User: What is the target, and where does the binder sit on it?

Model: It is a 1,5-anhydro-D-fructose reductase from Pseudomonadota, possibly just one domain. The site combines a helical stretch with neighbouring strands and loops. All structures and outcomes here are computed, so treat them as plausible but untested.

User: Here is the target: MKQIRTGLIGTGYIGRCHAIAYSQVATVFPLKAELVLDYLAEITPELAEQKAREFGFKRATGNWRDIVNDPNIDVIDICTPNFLHKEIALAAIANGKHVYSENLLH

And here is the starting minibinder, our running best for now: NDDDIDERIIAFLEDIIAEVFEAAMELKEEDEDDDDEEIKKVVKKAIKQAVERYNTLQGNPKIINIL

Here is the predicted structure of the unmutated complex.
Amino acid sequence: MKQIRTGLIGTGYIGRCHAIAYSQVATVFPLKAELVLDYLAEITPELAEQKAREFGFKRATGNWRDIVNDPNIDVIDICTPNFLHKEIALAAIANGKHVYSENLLH
Amino acid sequence: NDDDIDERIIAFLEDIIAEVFEAAMELKEEDEDDDDEEIKKVVKKAIKQAVERYNTLQGNPKIINIL
């Protein structure tokens, strides 16, 4: 089965809701791909590791650039405070990633 | 081919998380409870709505079986 590997950057309320959505989509709709909760970033490695365990992500980092630069990540979901969205989105696009963002970043 | 399927699934997921965002914001306004079970119910409803919208826009429900 094809894998789609997600990177989650930020773990506030919306980030938690997105992580739950990724884990629940297969219960509602049989996708022809596996959604992999692969890499999670927060402001420190310790918080990232805690949130990765809580959200069910395989890997954690205190540096969102580790996710953006990882060749195995297909999609980057930006759930940080708004002031970081543009920088992260531009870096992700420069690395050929699909970007999910709910704010007015354009 | 596999690349086309990936792009369609990724776009479908984006529609799902947009629905989840709207539903999550409404839940937060009415209930500040962080209960994961309540969030799961709202999220599943949002996913179902995204699926129904996708089927309607793409026509027949058989199109869903391609994703």
């Amino acid at each position: 089965m094809k894998q789609i590997r997600t990177g989650l950057i930020g773990t506030g309320y919306i980030g938690r809701c997105h992580a739950i959505a990724y884990s629940q989509v297969a219960t509602v709709f049989p996708l022809k791909a596996e959604l992999v909760l692969d890499y999670l970033a927060e402001i420190t490695p310790e918080l990232a590791e805690q949130k990765a365990r809580e959200f069910g992500f395989k890997r954690a980092t205190g540096n969102w650039r580790d996710i953006v630069n990882d060749p195995n990540i297909d999609v980057i979901d930006i759930c940080t405070p708004n002031f970081l969205h543009k920088e992260i989105a531009l870096a992700a696009i420069a690395n050929g990633k699909h970007v999910y963002s709910e704010n007015l970043l354009h | 081919n596999d690349d086309d399927i990936d792009e369609r699934i990724i776009a479908f997921l984006e529609d799902i998380i947009a629905e989840v965002f709207e539903a999550a914001m409404e839940l937060k306004e009415e209930d500040e409870d962080d209960d994961d079970e309540e969030i799961k119910k709202v999220v599943k409803k949002a996913i179902k709505q995204a699926v129904e919208r996708y089927n309607t826009l793409q026509g027949n429900p058989k199109i869903i079986n391609i994703l």

Will I to K at position 10, with F to L at position 21, let the binder engage the target more strongly?

Model: No, predicted engagement is far weaker, and the start stays the running best. In binder helix 1, I10 rests against target I4, V75, H98 and Y100, while F21 meets target I14 and E102. The mutant has no reliable placement. Putting charged lysine against a largely hydrophobic patch is probably costly, but this pair cannot separate the mutations.

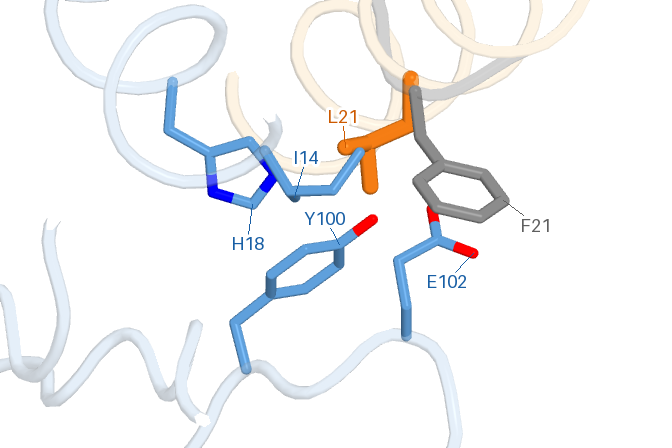
F to L at binder position 21, with the old side chain gray, the new one orange, and target I14, H18, Y100 and E102 blue. These views use one predicted model apiece and draw its polar contacts as dashes; the text counts only contacts that most of the models share.

User: Does I to W at position 10 alone do anything to binding?

Model: Yes, it greatly weakens predicted binding and is dropped. Binder I10 has close packing and a backbone hydrogen bond to target Y100, whereas the tryptophan mutant finds no convincing fit. Hydrophobicity alone seems insufficient here: the large indole may simply lack room.

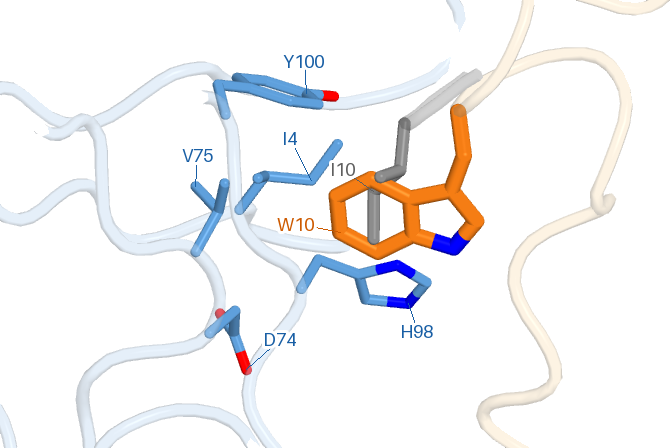
I to W at binder position 10, beside target I4, V75, H98 and Y100.

User: True or false: I to W at position 47, with I to L at position 64, would boost affinity.

Model: False; predicted affinity goes down, so neither stays. Binder I47, in helix 2, lies against target Q24, V25 and V28, and binder I64, in helix 3, against target F29. The mutant's position is uncertain. Tryptophan may crowd the target helix, though the leucine could contribute.

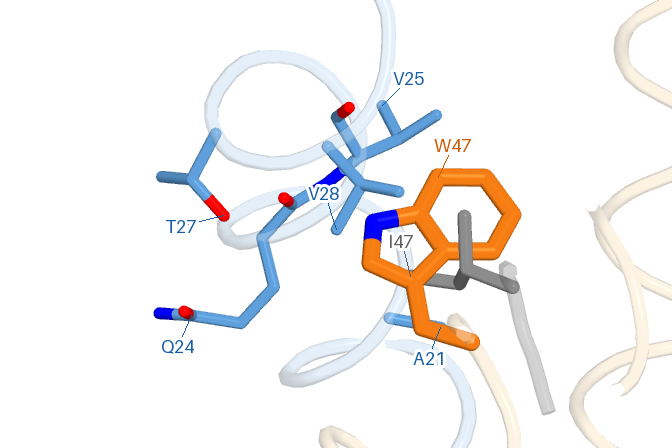
I to W at binder position 47, laid onto the earlier design's pose, near target Q24, V25 and V28.

User: True or false: the mutant with I to E at position 5 binds less tightly than the running best.

Model: False; it is predicted to bind more tightly and becomes the running best. Neither side chain at this helix 1 position touches the target consistently, so contacts don't explain the gain. Glutamate may suit an exposed spot near a helix's start, where negative charge is generally stabilising.

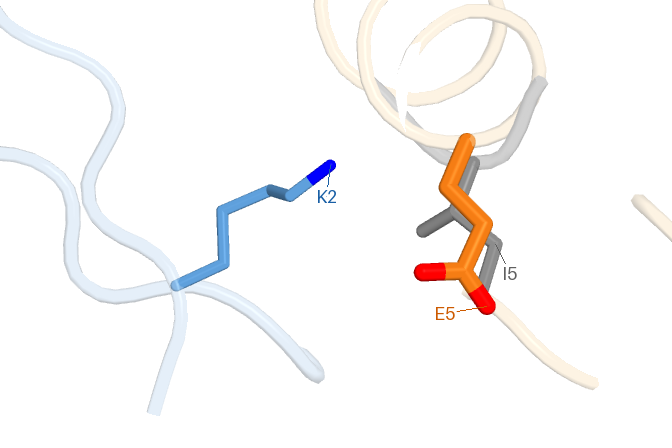
I to E at binder position 5, with target K2.

User: How do D to Q at position 2 and I to W at position 17 affect recognition?

Model: Predicted recognition suffers badly, and both are discarded. Binder D2 only grazes target K2, but binder I17 nestles among target H18, Y22 and Y100. No dependable complex emerges for the mutant. Forcing tryptophan between those rings is the likelier cause, though it isn't tested alone.

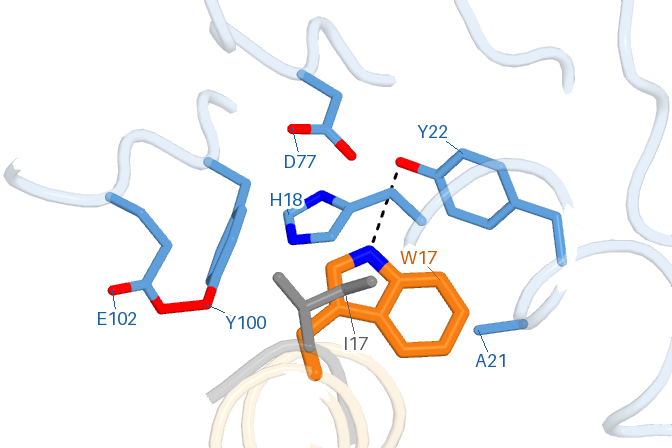
I to W at binder position 17, among target H18, Y22 and Y100.

User: Do L to F at position 13 and L to A at position 27 make the association less stable?

Model: Yes, the modelled association is less stable, so the running best stands. Binder L13 touches target L35 and Y100; phenylalanine keeps L35 but trades Y100 for V25 and L31. Binder position 27 only brushes target Y13 either way. The rigid ring may fit poorly, or alanine may weaken the binder's own packing.

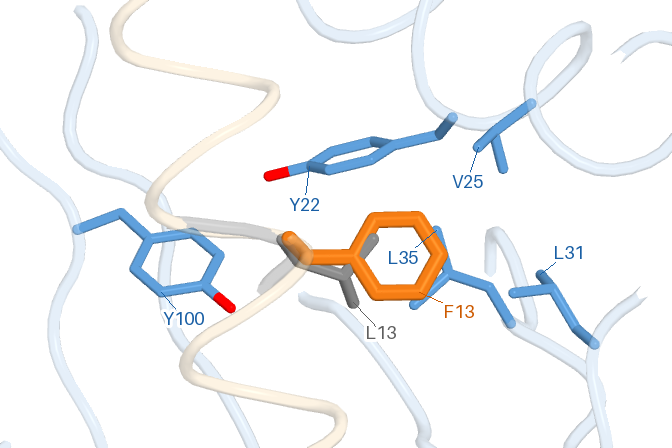
L to F at binder position 13, near target V25, L31, L35 and Y100.

User: Will L to K at position 67 let the binder engage more strongly?

Model: No, less strongly in the prediction, and leucine stays. This last binder residue skims target P30 and L31 in the running best, while lysine skims V28 instead. Binder V20 also loses target A21. Such marginal changes leave the decline largely unexplained.

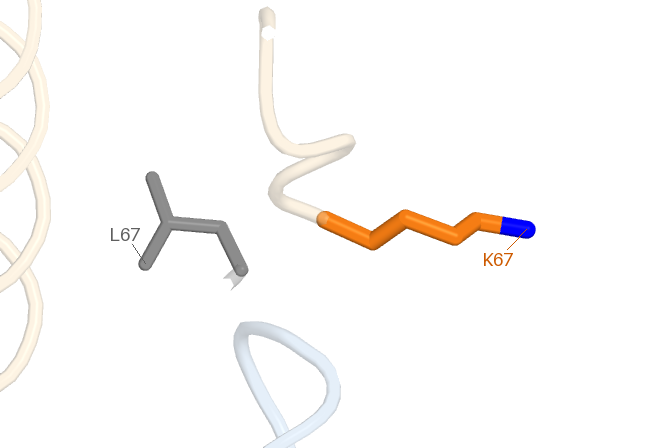
L to K at binder position 67, with the old binder laid onto the new pose and no target residue close enough to draw.

User: Do I to L at position 17 and F to L at position 21 do anything to binding?

Model: Yes, they strengthen predicted binding, and both enter the running best. Binder L17 retains target H18, Y22 and Y100, and binder L21 retains target I14 and E102, although binder V20 loses target A21. With the same partners, the gain may reflect better shape or leucine's preference for helices. It also suggests that lysine caused the first mutant's trouble.

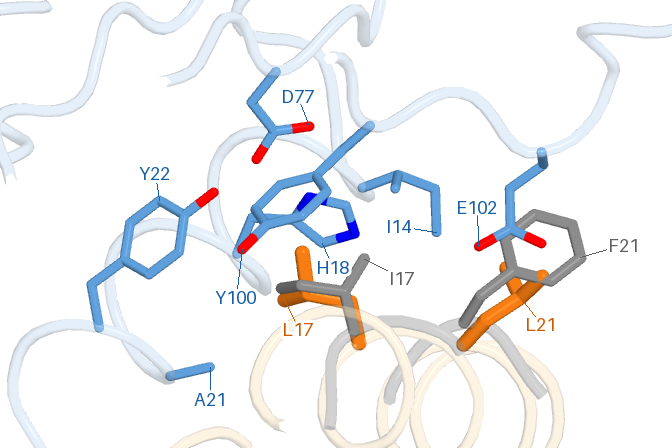
I to L at binder position 17 and F to L at 21, with target I14, H18, Y22, Y100 and E102.

User: True or false: I to M at position 9 would boost affinity.

Model: False; computed affinity falls, so isoleucine remains. Binder I9 leans on target I4, and methionine reaches L31 and A33 as well. The wider reach doesn't pay, perhaps because a flexible side chain costs more to hold still.

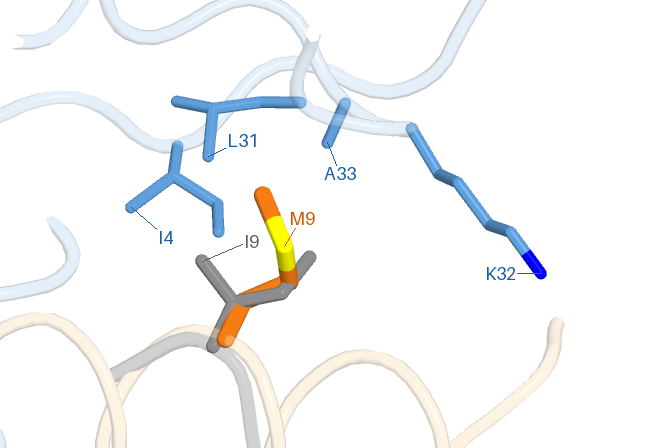
I to M at binder position 9, near target I4, L31 and A33.

User: True or false: the mutant with D to E at position 6 binds less tightly than the running best.

Model: False; predicted binding is roughly equal, and aspartate is retained. Both acids form a salt bridge with target K2. The longer glutamate also approaches the negatively charged target D74, with no evident net cost.

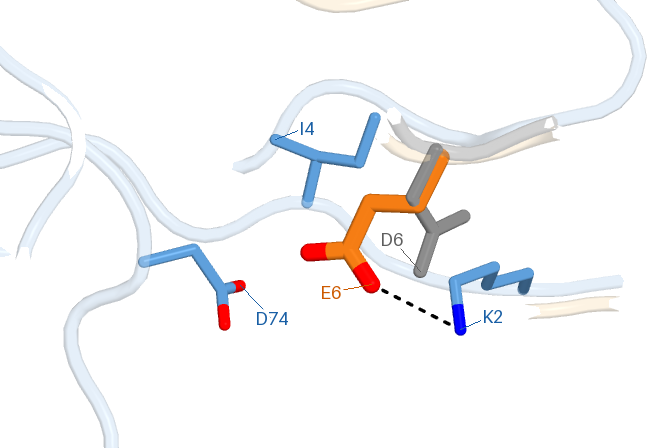
D to E at binder position 6, with target K2, I4 and D74.

User: Help me understand how E to S at position 7 and L to M at position 17 affect recognition.

Model: Recognition is predicted to suffer, and neither is kept. Binder position 7 hardly touches target H98 in either form. Methionine at 17 holds target H18 and Y22 but exchanges Y100 for A21, while binder N65 gains a backbone hydrogen bond to target K32. Methionine may fill the aromatic cleft less well, or serine may loosen the helix.

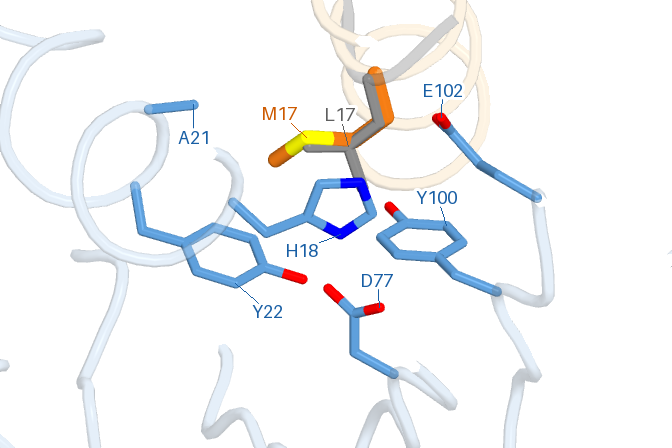
L to M at binder position 17, beside target H18, A21, Y22 and Y100.

User: Do L to Y at position 21 and K to R at position 40 make the association less stable?

Model: No, predicted stability is about the same, and the running best is unchanged. Binder Y21 still meets target I14 and E102; binder R40 keeps target I20 but leaves Q24. Binder I10 and L13 lose target Y100, while binder L13 gains target Y22 and binder K44 hydrogen-bonds to target Q24. These shifts may cancel, so losing some Y100 contact isn't always costly.

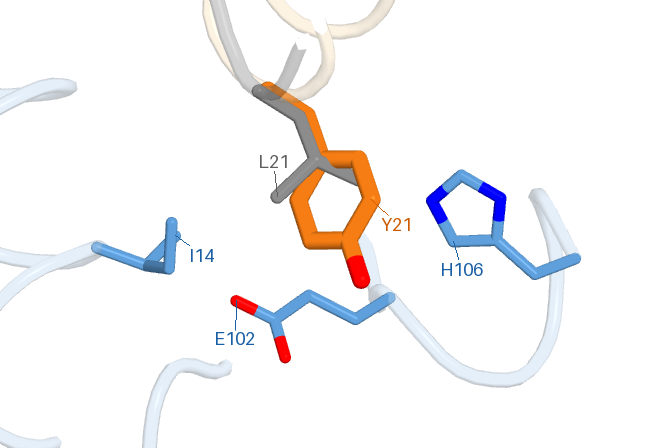
L to Y at binder position 21, near target I14, E102 and H106.

User: Will K to E at position 48 and L to Y at position 67 let the binder engage more strongly?

Model: No, about as strongly in the model, so neither is adopted. Binder position 48 loosens its contact with target V28, and position 67 comes off target F29, which it touches in the running best. Possibly compensating, binder Y54 picks up F29, and binder K40 and K44 make backbone hydrogen bonds with target Q24.

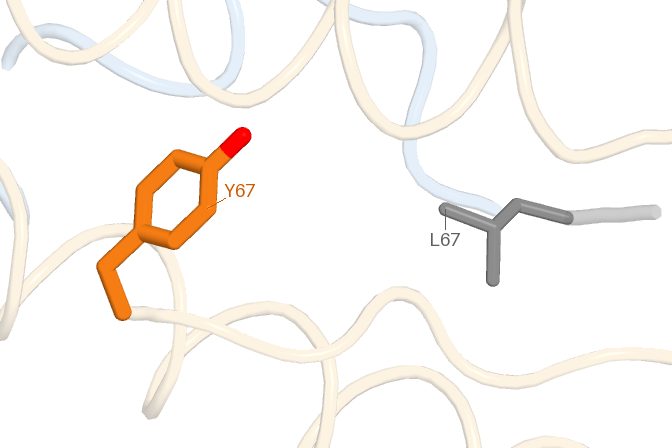
L to Y at binder position 67, with the old binder laid onto the new pose and no target residue within drawing range.

User: Do V to I at position 43 and L to Q at position 67 do anything to binding?

Model: Yes, they weaken predicted binding and are set aside. Binder V43 sits on target I20 and A21, and isoleucine adds C17, while glutamine at 67 gives up target F29. Since the previous mutant tolerates that loss, crowding at 43 is plausible, but glutamine could also be responsible.

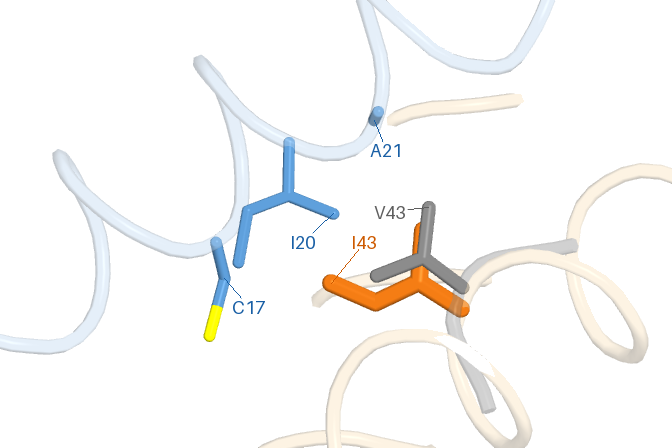
V to I at binder position 43, against target C17, I20 and A21.

User: True or false: L to I at position 13, with D to E at position 33, would boost affinity.

Model: True, predicted affinity rises, making this the running best. Binder I13 keeps target L35 and Y100 and adds Y22 and V25, so its branching may fill that hydrophobic hollow better. Binder loop position 33 contacts target Y13 with either acid, and binder K40 and K44 gain hydrogen bonds to target Q24. The credit belongs to the pair.

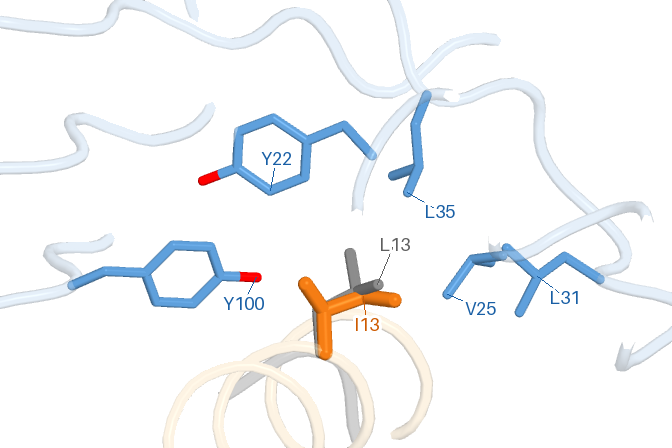
L to I at binder position 13, among target Y22, V25, L35 and Y100.

User: True or false: the mutant with D to E at position 6 and K to I at position 62 binds less tightly than the running best.

Model: False; computed binding is about level, and neither is carried forward. This time binder E6 touches target K2 and I4 without the salt bridge, again near target D74. Binder position 62, in helix 3, has no lasting target contact either way. The salt bridge may therefore be dispensable.

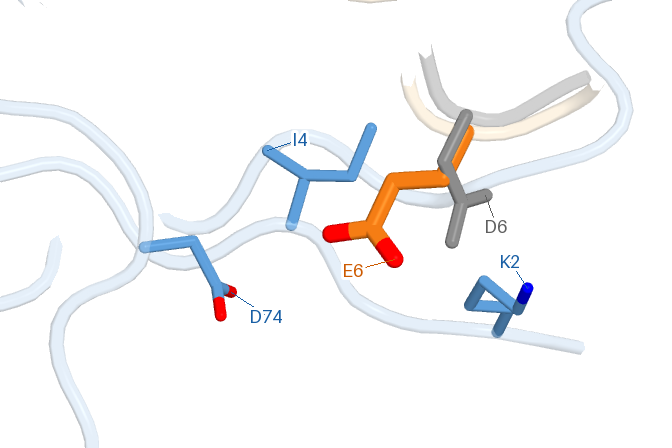
D to E at binder position 6, alongside target K2, I4 and D74.

User: What do I to L at position 13 and E to I at position 14 do to recognition?

Model: Predicted recognition suffers, so both are rejected. Binder L13 holds target Y22 and L35 but swaps V25 and Y100 for V75. Binder position 14 still touches target Y100, yet binder I10 loses its packing and hydrogen bond there. This fits a preference for isoleucine at 13, though the mutation at 14 clouds the comparison.

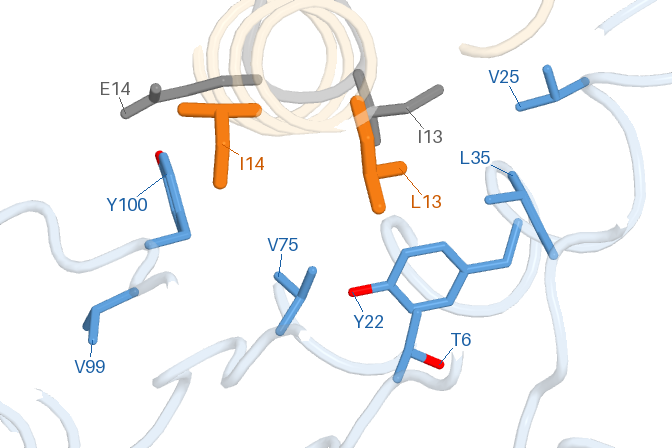
I to L at binder position 13 and E to I at 14, with target Y22, V25, L35, V75 and Y100.

User: Which design is best overall?

Model: The one carrying I to E at position 5, L to I at 13, I to L at 17, F to L at 21 and D to E at 33. It is predicted to bind far better than the start, with a confidently modelled interface.

Its sequence is: NDDDEDERIIAFIEDILAEVLEAAMELKEEDEEDDDEEIKKVVKKAIKQAVERYNTLQGNPKIINIL

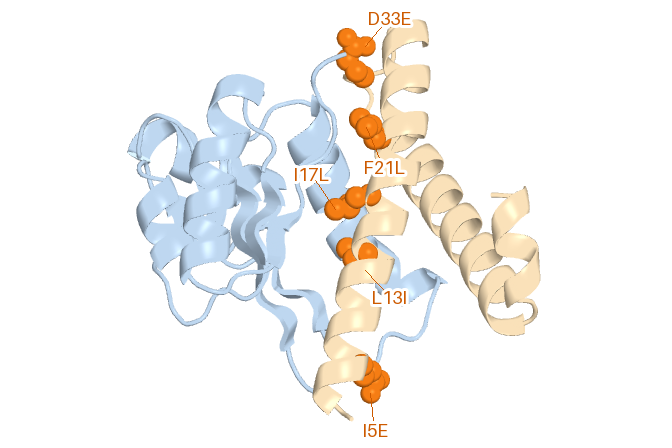
The final complex, with the target pale blue, the binder pale orange and side chains that differ from the start as orange spheres.

User: So what does this target want from a binder?

Model: The predictions favor medium-sized, branched hydrophobic side chains along helix 1. Binder I10, I13 and L17 surround target Y100 and together reach I4, H18, Y22, V25, L35 and H98. Binder I9 covers target I4, and binder L21 meets target I14 and E102, where tyrosine also seems tolerated. In helix 2, binder V43 and I47 cover the target helix from I20 to V28.

Around that core, the predictions favor glutamate at binder position 5 and accept either acid at 6, near target K2. They disfavor tryptophan at 10, methionine at 9 and lysine at 67. With less certainty, because the mutations come in pairs, they also disfavor lysine at 10, phenylalanine at 13, methionine at 17, isoleucine at 43 and tryptophan at 17 or 47. A close fit appears to matter more than extra bulk or reach.